A Minibinder for the Ribosomal Protein uL14m

A leucine ends the target chain, large ribosomal subunit protein uL14m from Acanthamoeba castellanii. It belongs to a hydrophobic patch that lies beside an exposed strand and is bordered by arginines. All structures and outcomes described here are computed, with each mutation judged from a predicted interface and none measured.

Target sequence: MINVQTVLKVADNSGAVFVSCIRLLNSSSRVGAGVGDTITVVVKKSIIKKNIKKSKEVKKGQVCSAVILRTIKGVKRWGNFFLRSSSNSVALINKYCLPIGSRLLGPVFREIRVNLKFSKIISIAQVTL

Starting binder, 70 residues: SIVMDMRDALFGSRTQRQMGRNLNRFVRKYRRVPGFRRRMRRLLRRIEREMEVDEPMVIFMIRHLRRLLQ

Predicted complex (target, then binder):
Amino acid sequence: MINVQTVLKVADNSGAVFVSCIRLLNSSSRVGAGVGDTITVVVKKSIIKKNIKKSKEVKKGQVCSAVILRTIKGVKRWGNFFLRSSSNSVALINKYCLPIGSRLLGPVFREIRVNLKFSKIISIAQVTL
Amino acid sequence: SIVMDMRDALFGSRTQRQMGRNLNRFVRKYRRVPGFRRRMRRLLRRIEREMEVDEPMVIFMIRHLRRLLQ
Repeated sequence: MINVQTVLKVADNSGAVFVSCIRLLNSSSRVGAGVGDTITVVVKKSIIKKNIKKSKEVKKGQVCSAVILRTIKGVKRWGNFFLRSSSNSVALINKYCLPIGSRLLGPVFREIRVNLKFSKIISIAQVTL
Repeated sequence: SIVMDMRDALFGSRTQRQMGRNLNRFVRKYRRVPGFRRRMRRLLRRIEREMEVDEPMVIFMIRHLRRLLQ
């Protein structure tokens, strides 16, 4: 489960590498956030990308929205089966829930489809499991 | 596209047999695209390295794609 202060890996090509959760938008702190939930994050580490406009550059300390793609806790599927990841991973999104990056790294869990606003994220994922 | 056809093979299959047929068709369609096999092998290695999976359809997909991409 993802909660405030959780550090997450960024699984897109936005330039951010690690972010920290500062607010849960779709769940209480008692439950925590899971796959497909939107959280507010602060960028803890980023890389400098060539040929990116400064207005689109993601910087250390910047506050963004993010959607959770994969979690260590994972998701439970029908029949008591599961999918789990080795890391908690997010994609950075803007206020319109569109990805800031152009590509996602690794698989996305299909539970993100419950929220229709993430259709663009699904379309740029390499695979949805 | 590769992404959309992959998604259709996974979500459009109710049985492992159906998924096998759909994955066969998917790989055959893109086999000649430069870099396809390499990208798919890299994706499968990433899933195997980073994921813990006991869901039968996902396990079947991984095994079947690996066989097709050998």

The binder's short strand, residues 51 to 53, pairs with the target strand running from Phe81 to Ser85. Its first and third helices cover the target's tail, which ends at Leu129. Every mutation is made in the binder, on the best sequence so far, called the working design.

The first mutant has methionine in place of Leu10, a first-helix residue that grazes target Val127 and Thr128. With this change, the complex is predicted to hold as before. Methionine reaches target Leu129, apparently to little advantage, and leucine stays.

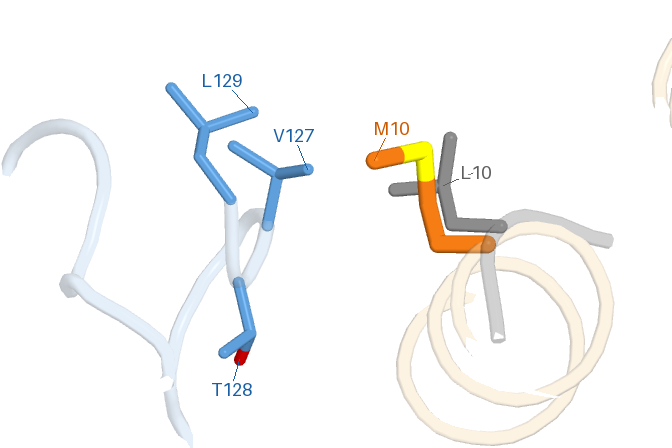
Methionine in place of Leu10, with the old side chain gray, the new one orange, and target Val127, Thr128 and Leu129 blue. Only one of the repeated predictions is pictured each time, with dashes for its possible hydrogen bonds; only those that persist from model to model count as bonds in the text.

The next mutant puts aspartate in place of Asn24, arginine in place of Lys29, lysine in place of Glu52 and isoleucine in place of Val58. The first two, in the second helix, have no steady target contact. Glu52 rests on target Phe82 and forms a salt bridge with Arg84, while Val58, in the fourth helix, meets target Leu83 and Leu129. This variant is expected to bind slightly more weakly than the working design and is dropped. Ile58 keeps valine's partners, but Lys52 retains only a backbone hydrogen bond to Arg84. The lost salt bridge may matter, though its effect is not isolated.

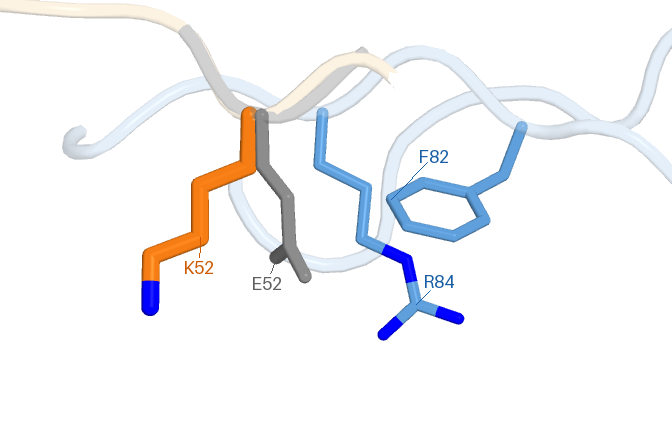
Lysine in place of Glu52, beside target Phe82 and Arg84.

Valine in place of Arg46 alters a third-helix residue that brushes target Gly106. Per the model, binding moves slightly downward. Valine finds no lasting partner, and its β-branched side chain may suit the helix less well. Arginine remains.

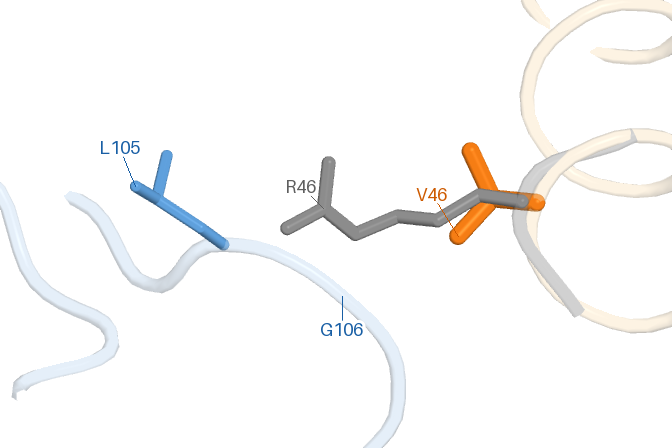
Valine in place of Arg46, near target Leu105 and Gly106.

Tyrosine in place of Leu10 brings a ring to the position skimming target Val127 and Thr128. Owing to this mutation, the modelled complex weakens. Tyrosine reaches target Leu129 as methionine does, so the difficulty may be its rigid bulk or polar tip. Leucine is retained.

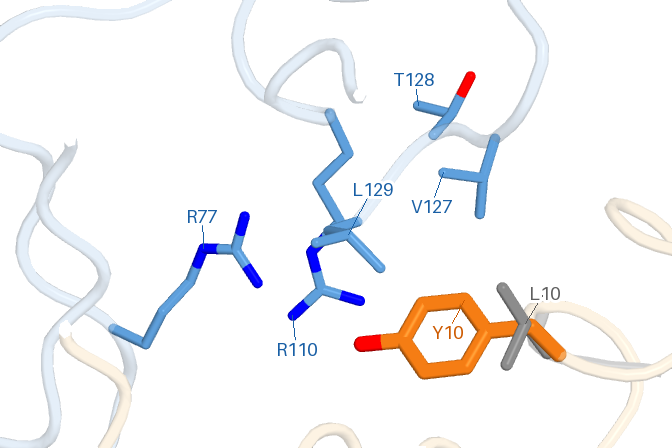
Tyrosine in place of Leu10, with target Val127, Thr128 and Leu129.

Another mutant combines histidine in place of Arg7, lysine in place of Glu52, threonine in place of Val53 and isoleucine in place of Val58. On the target, first-helix Arg7 grazes Ile122, Glu52 engages Phe82 and Arg84, both valines touch Leu83, and Val58 also meets Leu129. The variant is predicted to bind more strongly, and all four mutations enter the working design.

Thr53 preserves the Leu83 contact and adds a hydrogen bond to the backbone of target Phe82, while binder Glu55 gains salt bridges to target Arg77 and Arg110. Threonine offers valine's shape with a hydroxyl, a plausible advantage at a strand edge. Since the changes at 52 and 58 also occur in a slightly weaker mutant, Thr53 and His7 are the likelier contributors, but neither is tested alone.

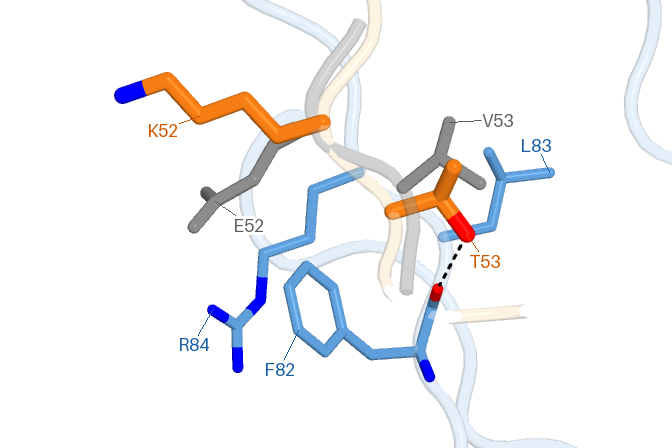
Lysine in place of Glu52 and threonine in place of Val53, along target Phe82, Leu83 and Arg84.

Next come histidine in place of Phe11, asparagine in place of Arg46, glutamate in place of Met51 and isoleucine in place of Pro56. Phe11, in the first helix, lies against target Arg110 and Thr128, and Arg46 is near target Arg70. Met51 nestles among target Leu83, Ser85, Pro107 and Phe109, and fourth-helix Pro56 rests on target Phe81. Predicted binding falls, and the set is discarded. His11 makes new hydrogen bonds and Glu51 pairs with Arg70, but position 51 loses Leu83 and Phe109, and Ile56 leaves Phe81. The polar gains may fail to repay the lost hydrophobic packing.

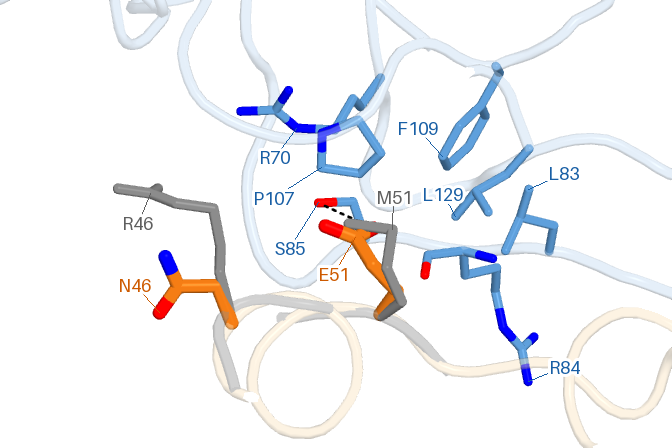
Glutamate in place of Met51 and asparagine in place of Arg46, with target Arg70, Leu83, Ser85, Pro107 and Phe109.

Methionine in place of Leu10 is now tried in this background, where leucine still only skims target Val127 and Thr128. The computed complex is about as stable as before. Methionine settles against Val127, seemingly too small a gain to matter, and is not kept.

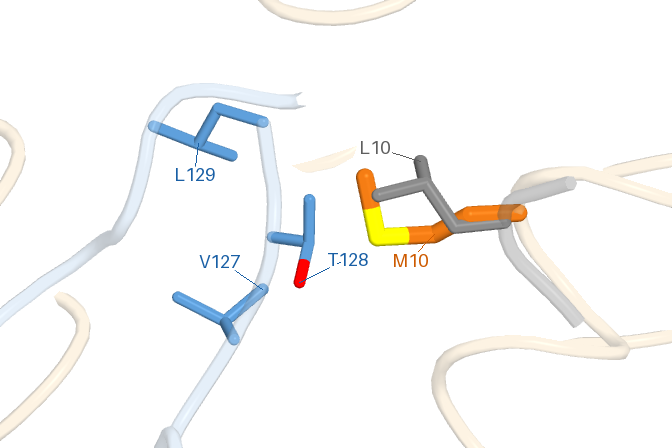
Methionine in place of Leu10, beside target Val127, Thr128 and Leu129.

The following mutant has glutamate in place of both Gln16 and Arg17, aspartate in place of Asn24, and valine in place of Thr53. The three second-helix residues lack steady target partners, whereas Thr53 contacts target Phe82 and Leu83. This variant is expected to bind far more weakly and is rejected. Valine cannot make the hydrogen bond to Phe82, and binder Glu55 loses its bridge to target Arg110. This fits a role for the threonine hydroxyl, although the added negative charge may also contribute.

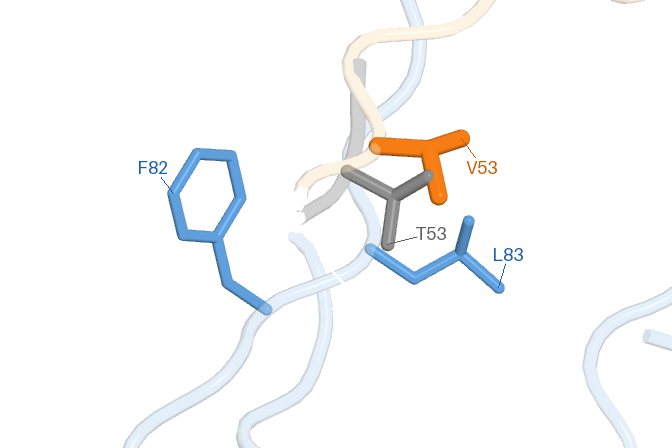
Valine in place of Thr53, against target Phe82 and Leu83.

Arginine in place of Lys29 changes a second-helix residue away from the interface. Modelled binding moves neither up nor down. Arginine keeps the charge and likewise finds no target partner, which probably explains the result. Lysine stays.

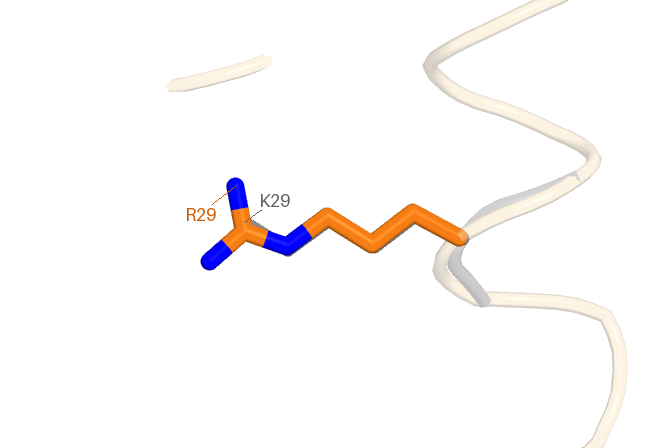
Arginine in place of Lys29, with no target residue near enough to show.

Asparagine in place of Arg46, this time alone, removes a positive charge from beside target Arg70. Owing to the mutation, the predicted complex weakens, so arginine is kept. Asparagine only brushes target Gln126, and binder Ile47 loses target Pro107. Direct contacts do not explain the preference for arginine, but asparagine, like valine, is a poorer helix former.

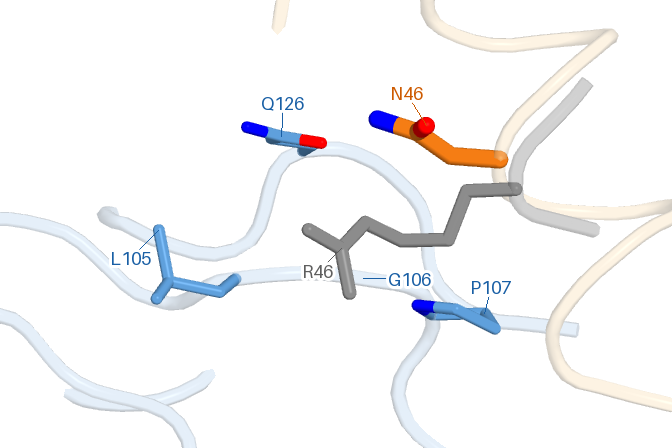
Asparagine in place of Arg46, near target Gly106, Pro107 and Gln126.

Asparagine in place of His7 changes a residue in light contact with target Ile122 and Thr128. The variant is expected to bind slightly more strongly and becomes the working design. Asn7 forms a hydrogen bond to the Thr128 backbone, suggesting that its short amide fits the gap. Binder Asp54 also regains a backbone-to-backbone bond with target Phe82.

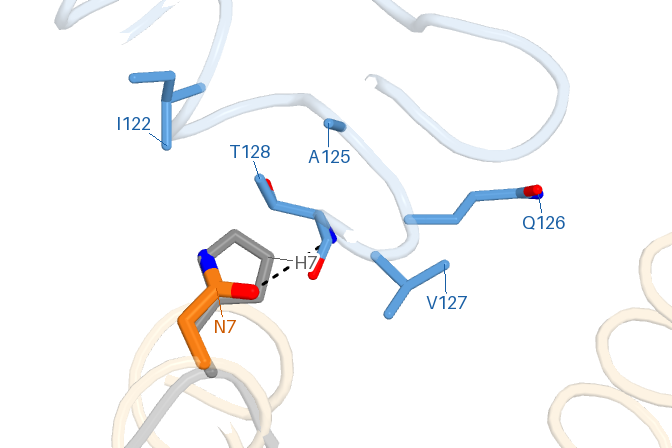
Asparagine in place of His7, with target Ile122 and Thr128.

A further mutant carries leucine in place of Val3, lysine in place of Asn7, tyrosine in place of Phe11 and asparagine in place of Arg32. In the first helix, Val3 touches target Ser123 and Ala125, Asn7 bonds to target Thr128, and Phe11 meets target Arg110, Arg113 and Thr128. Arg32 lies in a loop without a steady partner. Per the model, binding declines, and none is adopted. Lys7 switches to the target backbone at Ile122, Ser123 and Ala125, Tyr11 bonds to Thr128 but leaves Arg110, and binder Met6 and Leu43 lose target Val127. Looser packing on the tail may be responsible, though no single mutation can be blamed.

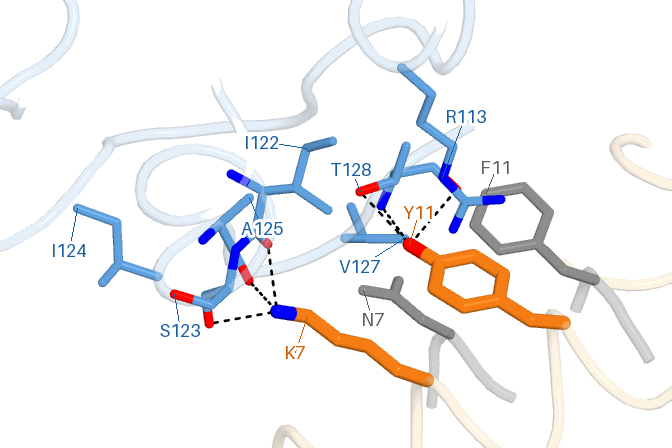
Lysine in place of Asn7 and tyrosine in place of Phe11, with target Arg113, Ile122, Ser123, Ala125 and Thr128.

Arginine in place of Lys29 is tried again, at a position still clear of the target. The complex is predicted to hold much as before. Arginine again makes no steady contact and is not carried forward.

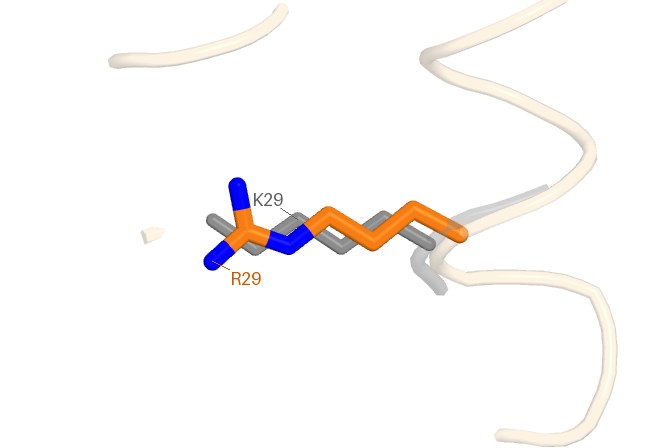
Arginine in place of Lys29, with no target residue within drawing range.

Glycine in place of Lys52 strips the side chain from a strand residue whose backbone bonds to target Arg84. The variant is expected to bind more weakly, so lysine remains. That bond survives, but the backbone pairing of binder Asp54 with target Phe82 is lost. Glycine's flexibility probably loosens the short strand.

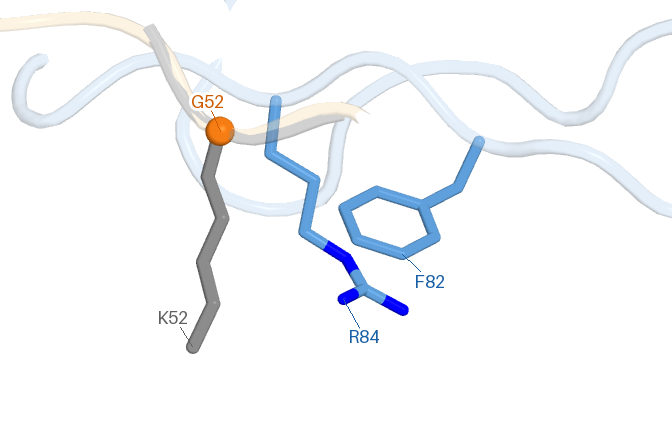
Glycine in place of Lys52, opposite target Phe82 and Arg84.

Tyrosine in place of Glu55 alters a loop residue that rests on target Phe81 and forms salt bridges with Arg77 and Arg110. Computed binding moves downward, and glutamate stays. The ring lies against target Arg77, Phe81 and Leu83, but this packing seems a poor substitute for charge pairing.

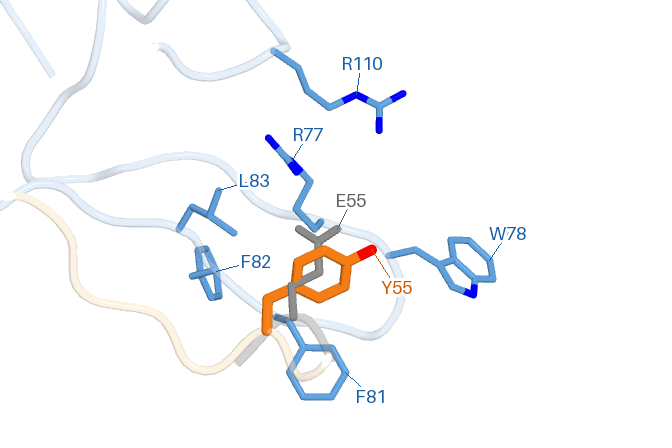
Tyrosine in place of Glu55, among target Arg77, Phe81, Leu83 and Arg110.

Tryptophan in place of Phe11 enlarges the ring that meets target Arg110, Arg113 and Thr128. Owing to this mutation, the modelled complex strengthens, and Trp11 joins the working design. The indole spans target Arg110 and Leu129, and the residue forms a hydrogen bond to the Thr128 backbone. Histidine and tyrosine also make such a bond in weaker combined mutants, so the benefit may lie in coupling it with a broad aromatic face.

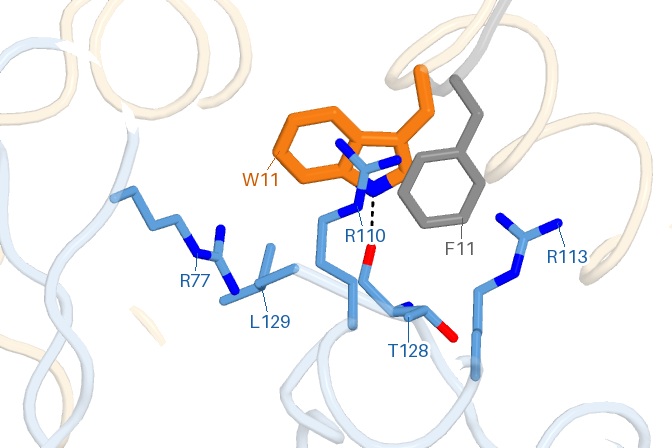
Tryptophan in place of Phe11, with target Arg110, Arg113, Thr128 and Leu129.

Glutamine in place of Glu55 neutralizes the residue now paired with target Arg77 and resting on Phe81. This variant is predicted to bind slightly more weakly and is set aside. Glutamine keeps the Phe81 contact and trades the salt bridge for a hydrogen bond, which may explain why it costs less than tyrosine.

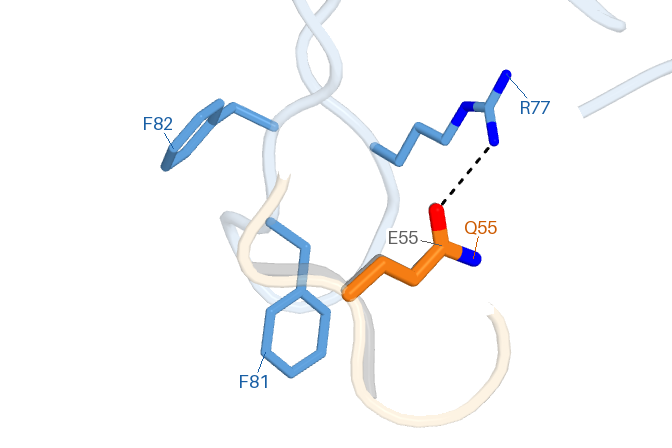
Glutamine in place of Glu55, beside target Arg77, Phe81 and Phe82.

The best design overall carries Asn7, Trp11, Lys52, Thr53 and Ile58. Its interface is modelled with confidence, and its predicted binding is far better than that of the start.

Final sequence: SIVMDMNDALWGSRTQRQMGRNLNRFVRKYRRVPGFRRRMRRLLRRIEREMKTDEPMIIFMIRHLRRLLQ

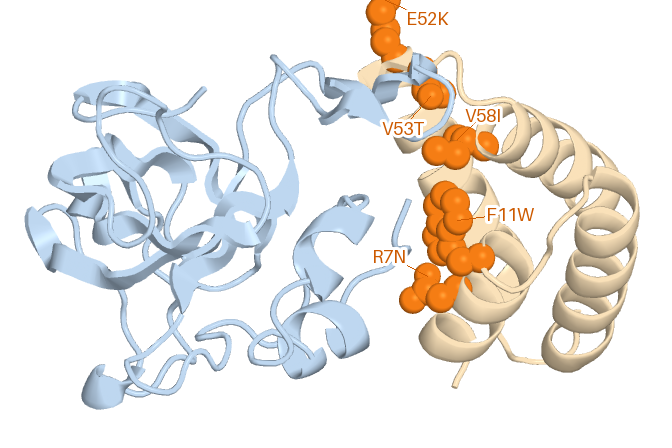
The final complex, with the target pale blue, the binder pale orange and side chains that differ from the start as orange spheres.

For this target, the predictions favor a binder whose residues 50 to 54 pair with the backbone of target Phe82, Arg84 and Ser86. Hydrophobic Ile47, Met51 and Ile58 cover the patch around target Leu83 and Leu129, and Thr53 adds a hydrogen bond, though the evidence for 51, 53 and 58 comes from combined mutations and 47 is never varied. Along the target's tail, they favor a short amide at binder position 7 and tryptophan at 11, with leucine or methionine at 10. Glutamate is preferred at 55, facing target Arg77, and arginine at 46 despite a like charge nearby. They disfavor glycine at 52, tyrosine at 10 or 55, poor helix formers at 46 and, less certainly, a charge at 51.